User: A tryptophan on a helix near the end of the chain marks the site on this target, a plasmid pRiA4b ORF-3 family protein from Haliscomenobacter.

The target sequence, possibly a single domain: MASLQLKVQLEGINPLIWRTFQIDQTETFFDLHEILQIVMGWENAHLFEFQIKERKIGLLPDEEEMWDTDANLEDSESIMLIDLNLQVGDTLRYIYDFGDHWGHLLTVEKITTEETDCPICLGGARNCPPEDCGGAPGYADFLDALKNPNHPQHEEIIDWIEEFDPEDFDMGETNEILQEFNDWRQDLFLEEE

The starting minibinder, 63 residues long: SLRRIYREAREQLMANPNGSDREIIEELLAAFQEMLEMVKDKNKYFARLLRNSIAYAKRLLKR

Structure prediction before any mutation:
Amino acid sequence: MASLQLKVQLEGINPLIWRTFQIDQTETFFDLHEILQIVMGWENAHLFEFQIKERKIGLLPDEEEMWDTDANLEDSESIMLIDLNLQVGDTLRYIYDFGDHWGHLLTVEKITTEETDCPICLGGARNCPPEDCGGAPGYADFLDALKNPNHPQHEEIIDWIEEFDPEDFDMGETNEILQEFNDWRQDLFLEEE
Amino acid sequence: SLRRIYREAREQLMANPNGSDREIIEELLAAFQEMLEMVKDKNKYFARLLRNSIAYAKRLLKR
């Protein structure tokens, strides 16, 4: 099976928060979401949606909530990346948290014939914003409050976040978590005592 | 299995986004904390999922 190298860029923030990673094309869009949460550093606390051209791919609601769903929403657990026939240069968007509206631009950078049984992070820069900070504008306000001890909200922010470095990205730790995600979805972690 | 138990508990937590049923959220928080103690030395990803769920439940209870 061919593998994809994807670049993800968080929209609305400069300097850019980004990652590059490699995955097998047989990954579902649900698993791509899980991998994005890991490589970015999100807490998987909100809904998500992938958008490519006119297609929307995400989580289908329970039967009781189906009446409230966009009729064009496709099930992320049923669609694999290979089903889209992605080519180098193709892009799609990943929206995480419909309240804060974190948009991510995904770009197909490379397609290889090498199989990848475990997703691999290949690079990145800068830390993920904290969950529920109010989107890109709220993150800018958060950083201002964090950096300035005289800011009216400085003490509140310190109490909330405790420790945060906007430039931190640990690829080694990310790859350890990706391996353990792979073990988790294959039920291998309980066998490694 | 712990994976299934976690998924069911997470779904219950997400079905209560306003935090209005505090008793249910407190029960789910306790369950996530118990699972975390069982797995924190076994799988870092599962431990991360549980820590995220614990943090989310605590934020709902602060309201």

How do they meet?

Expert: All structures and outcomes here are computed predictions, with nothing measured in a lab. That tryptophan, target W184, touches R3 on the binder's first helix and Y45, F46 and L49 on its third. The third helix also reaches target I38, I177, several acidic residues and the loop around E43.

User: What happens with Y to L at position 45 and N to R at position 52?

Expert: This variant scores far below the start. Binder Y45 originally lies against target I38, I177, E180, F181 and W184 and hydrogen-bonds to E34, while binder N52 bonds to the backbone of target E43. The variant cannot be placed reliably. Leucine may fill the tyrosine's space poorly, but either change could be responsible.

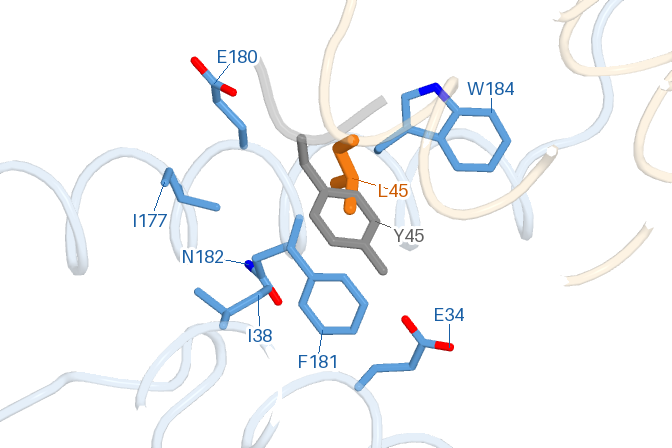
Y to L at position 45, old side chain gray and new orange, with target residues including I38, F181 and W184 in blue. Only one of the repeated predictions is pictured each time, with dashes for its possible hydrogen bonds; the discussion ignores those that don't recur across predictions.

User: And L to P at position 49?

Expert: It is predicted to be strongly deleterious. Binder L49 rests on target W184, and with proline no dependable arrangement emerges. Proline lacks the backbone NH that a helix uses for hydrogen bonding, so it probably distorts the third helix.

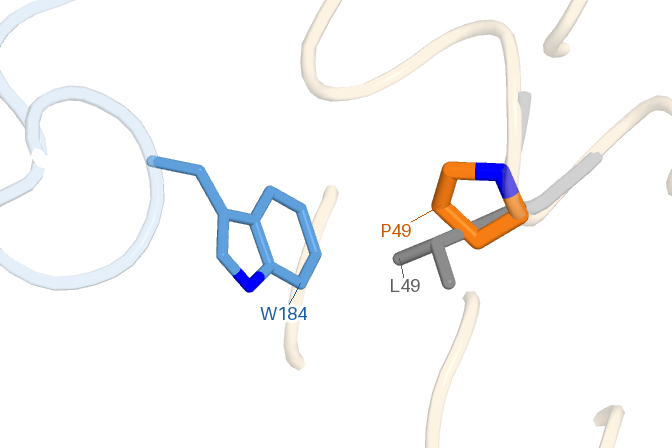
L to P at position 49, beside target W184.

User: What about R to Y at position 3, N to D at position 43 and F to L at position 46?

Expert: Together they come out far behind the start. Binder R3 makes a salt bridge with target D187, binder loop residue N43 bonds to the backbone of target E180, and binder F46 touches target W184 and F189. The new contacts are uncertain, though removing a positive charge and adding a negative one may suit this acidic surface badly.

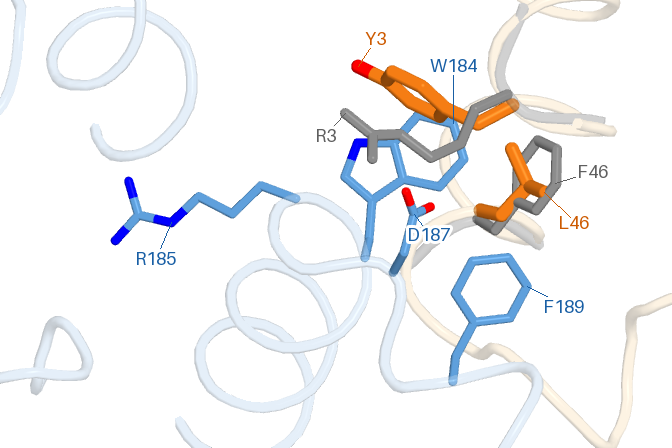
R to Y at position 3 and F to L at position 46, with target W184, D187 and F189.

User: How does R to E at position 7 fare with N to R at position 43?

Expert: The pair is predicted to bind much more tightly and becomes the current lead. Binder position 7, previously without a steady contact, now grazes target W184. Binder R43 gives up asparagine's bond to target E180 but still touches F189. The binder shifts, bringing its K44 against target E173 and I177. Arginine may suit the acidic surroundings, but neither change is tested alone.

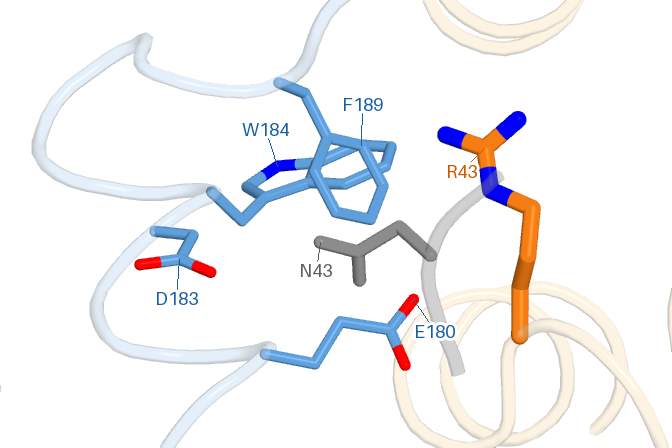
N to R at position 43, near target E180, W184 and F189.

User: On that lead, what of F to L at position 46 and N to K at position 52?

Expert: The variant falls far behind in the prediction. Leucine still touches target W184 but lacks the backbone hydrogen bond to E180. Lysine merely rests against target N44, where asparagine bonds to the backbone of E43 and N44. These lost bonds may explain the drop.

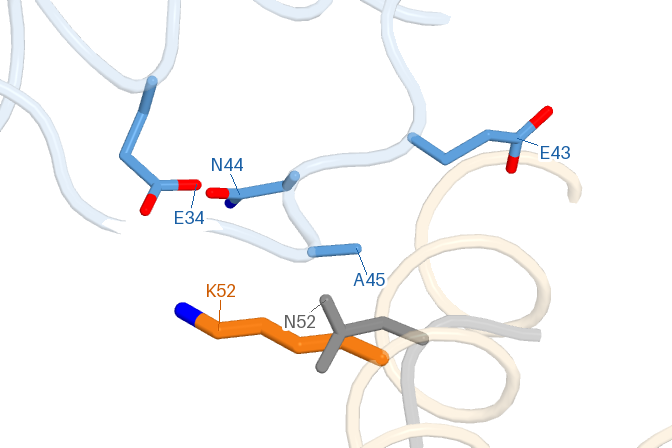
N to K at position 52, beside target E43 and N44.

User: And R to N at position 43 with N to L at position 52?

Expert: This scores far below the current lead. Binder position 43 loses target F189, and the binder sits differently, with its L52 against target E180 and F181. Leucine's side chain cannot hydrogen-bond, which may release it from the target loop.

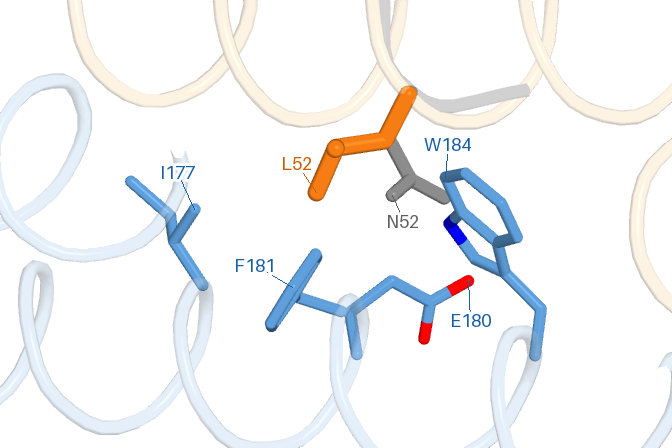
N to L at position 52, with target E180 and F181.

User: What do Y to D at position 45 and R to I at position 48 do?

Expert: They are predicted to weaken binding greatly. In the lead, binder Y45 covers the hydrophobic patch and binder R48 bonds to the backbone of target Q37 and W42. No trustworthy placement emerges for the variant. Burying aspartate beside target E180 is plausibly costly.

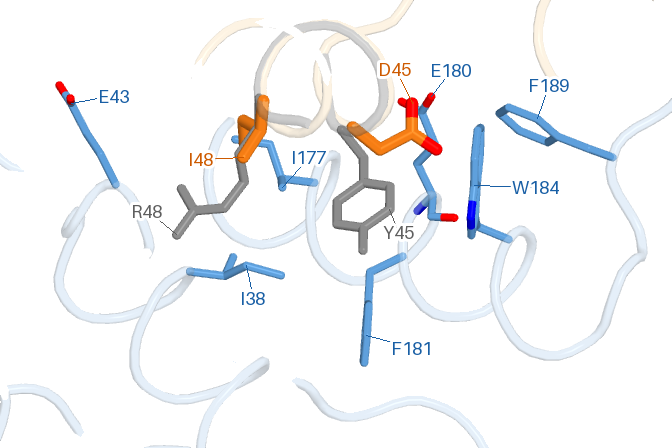
Y to D at position 45 and R to I at position 48, with target I38, I177 and E180.

User: How about R to L at position 3, Y to S at position 6 and F to A at position 46?

Expert: The prediction puts this far behind. All three original residues touch target W184. Afterwards only position 3 does, without its hydrogen bond or its salt bridge to target D187. The binder shifts and its L49 also leaves the tryptophan, suggesting that the smaller side chains cover that ring too thinly.

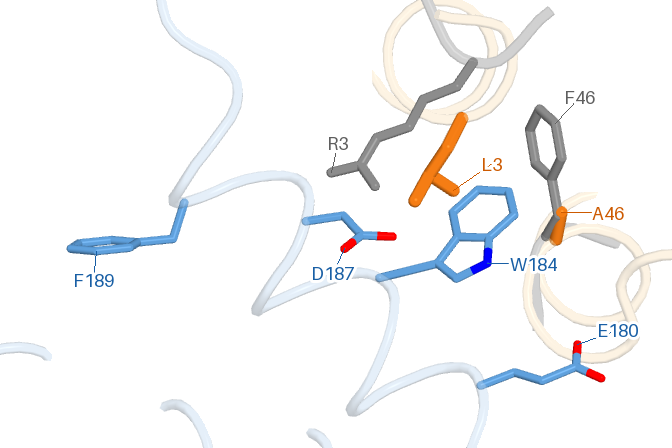
R to L at position 3 and F to A at position 46, around target W184 and D187.

User: And F to V at position 46 with R to F at position 59?

Expert: That combination is predicted to be deleterious. Valine keeps the contacts with target E180 and W184, but phenylalanine, late in the third helix, loses arginine's salt bridge to target D132 and finds no steady partner. Bridges to target E176 and D187 also disappear, so poorer charge pairing is a possible cause.

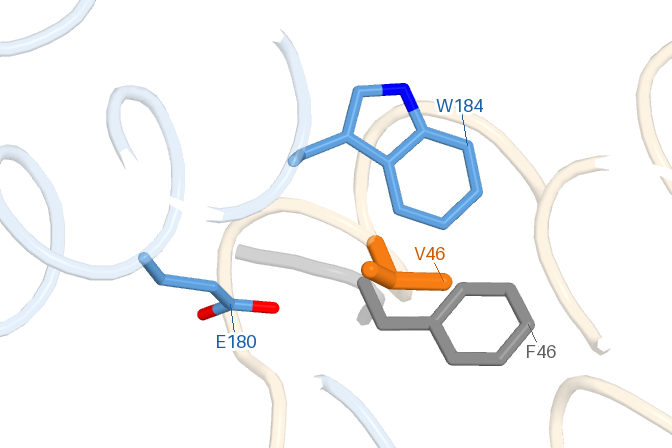
F to V at position 46, with target E180 and W184.

User: What does R to F at position 48 do?

Expert: It comes out ahead in the prediction and becomes the current lead. Arginine's bonds to the target backbone give way to a ring lying against target I38 and I177, a hydrophobic match that may explain the gain. The binder also shifts, its R10 bonding to target N44 and its M14 meeting target A45.

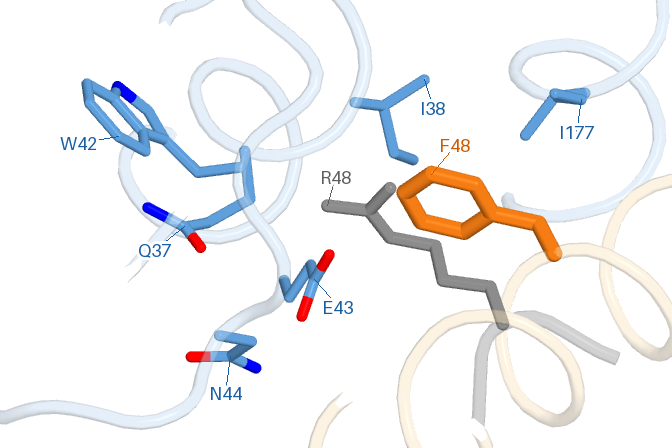
R to F at position 48, among target Q37, I38, W42 and I177.

User: What about R to M at position 43, Y to H at position 45 and F to Q at position 46?

Expert: This variant scores far below the new lead. Binder R43 only brushes target E180 beforehand, whereas both aromatic residues touch target W184. The variant has no reliable placement, but its more polar replacements at 45 and 46 may fit the patch poorly.

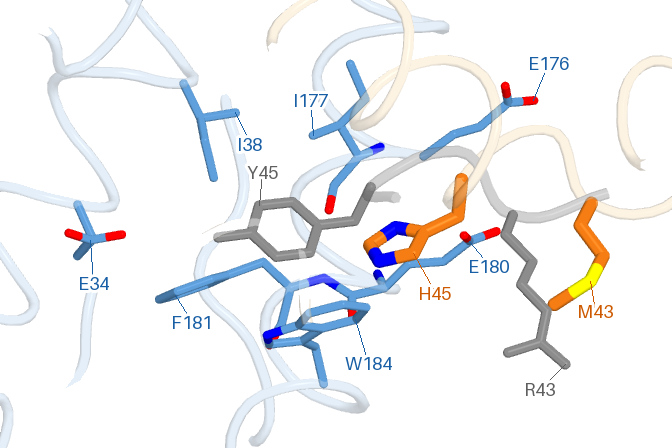
Y to H at position 45 and R to M at position 43, with target I38, E180 and W184.

User: And R to A at position 3 with K to R at position 44?

Expert: Much weaker binding is predicted. Alanine still touches target W184 but loses the hydrogen bond to its backbone. Binder R44 keeps lysine's salt bridge to target E176 and adds one to E173. The contacts do not readily explain so large a drop.

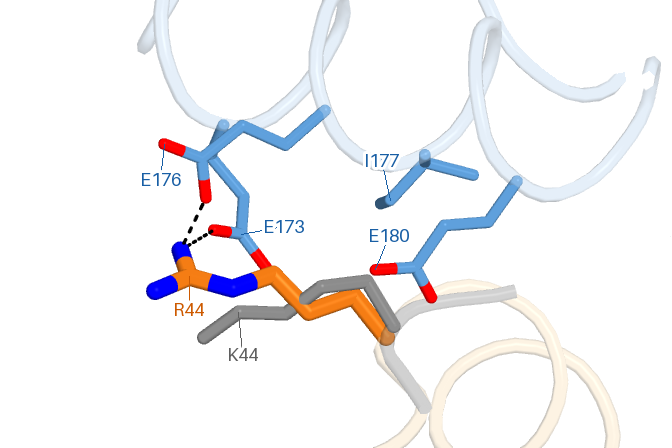
K to R at position 44, near target E173, E176 and E180.

User: What happens with E to R at position 34, K to P at position 44 and F to R at position 48?

Expert: The set is predicted to be beneficial and is carried forward as the current lead. Binder position 34, on the second helix, has no steady contact either way. Proline loses lysine's salt bridge but stays against target E176, I177 and E180, and is probably tolerated because it sits at the start of the helix. The restored binder R48 bonds to the backbone of target Q37, I38 and W42, and binder R43 gains a salt bridge to target E180. No single change can take the credit.

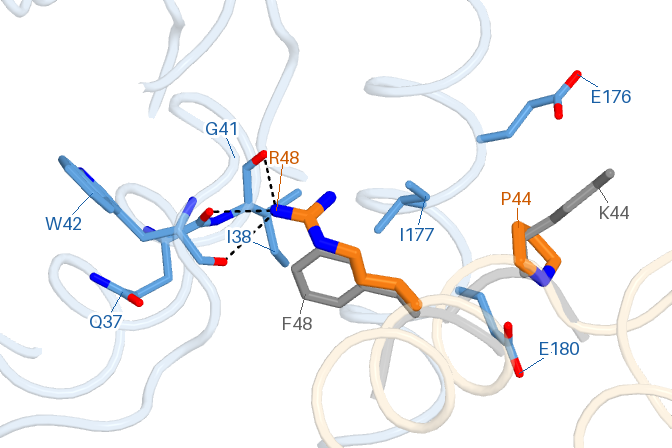
F to R at position 48 and K to P at position 44, with target Q37, W42, E176 and E180.

User: How does Y to W at position 45 fare with K to G at position 62?

Expert: It lands far behind in the prediction. Tryptophan keeps most of tyrosine's partners but loses target I177, and binder P44 leaves target E176 and E180. Glycine removes a faint contact with target W160. The larger ring may crowd the site, or glycine may loosen the helix end.

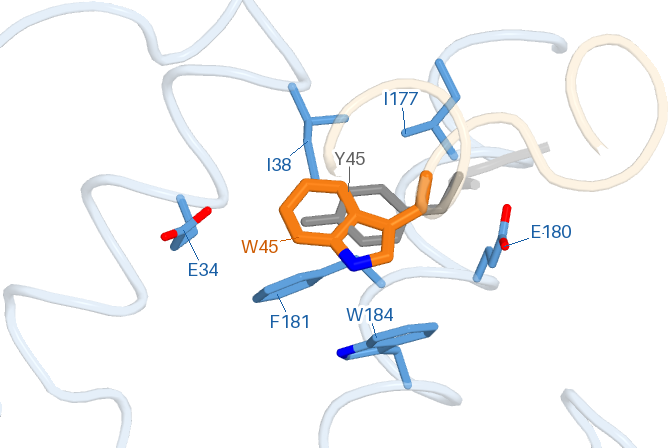
Y to W at position 45, among target I38, I177, F181 and W184.

User: And R to E at position 3 with R to S at position 48?

Expert: This scores below the current lead. Glutamate still touches target W184 but loses the hydrogen bond there and the bridge to D187, which it may repel. Serine only grazes target I177 and seems too short to reach arginine's backbone partners.

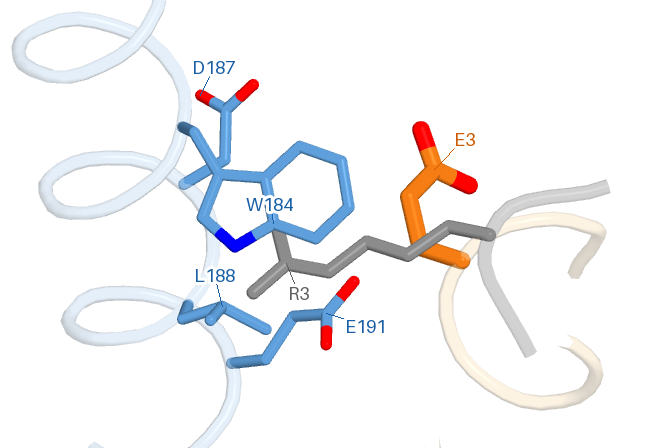
R to E at position 3, near target W184 and D187.

User: Which design ranks highest overall, and what does this target want?

Expert: The best design is: SLRRIYEEAREQLMANPNGSDREIIEELLAAFQRMLEMVKDKRPYFARLLRNSIAYAKRLLKR

It scores far above the start and carries R to E at position 7, E to R at position 34, N to R at position 43 and K to P at position 44.

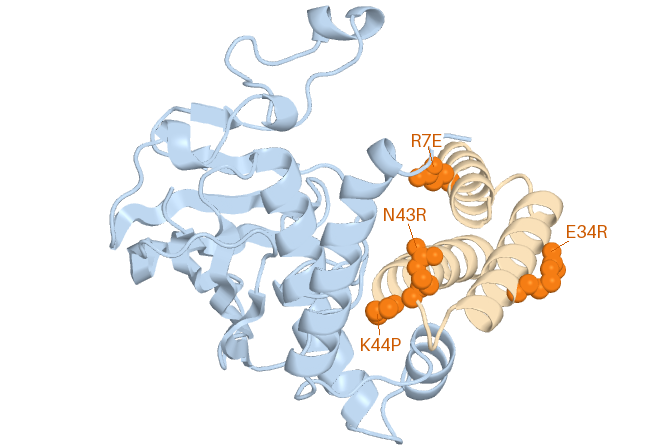
The final complex, target pale blue and binder pale orange, with side chains that differ from the start as orange spheres.

The predictions favor a hydrophobic centre, with binder Y45 on the patch formed by target I38, I177, F181 and W184, and binder F46 and L49 against that tryptophan. Around it they favor arginines facing acids: binder R3 with target D187, R43 with target E180, and R59 with target E43 and D132. Binder position 48 can use either arginine for backbone bonds or phenylalanine for packing, with phenylalanine ahead in the only direct comparison. Asparagine appears to suit position 52, beside the target loop.

The clearest thing to avoid is proline within the third helix, at 49, although it is accommodated at the helix's start. Variants that replace binder R3, Y45, F46, N52 or R59 all fall behind too, but each carries several changes, so the cost at any one position remains an inference.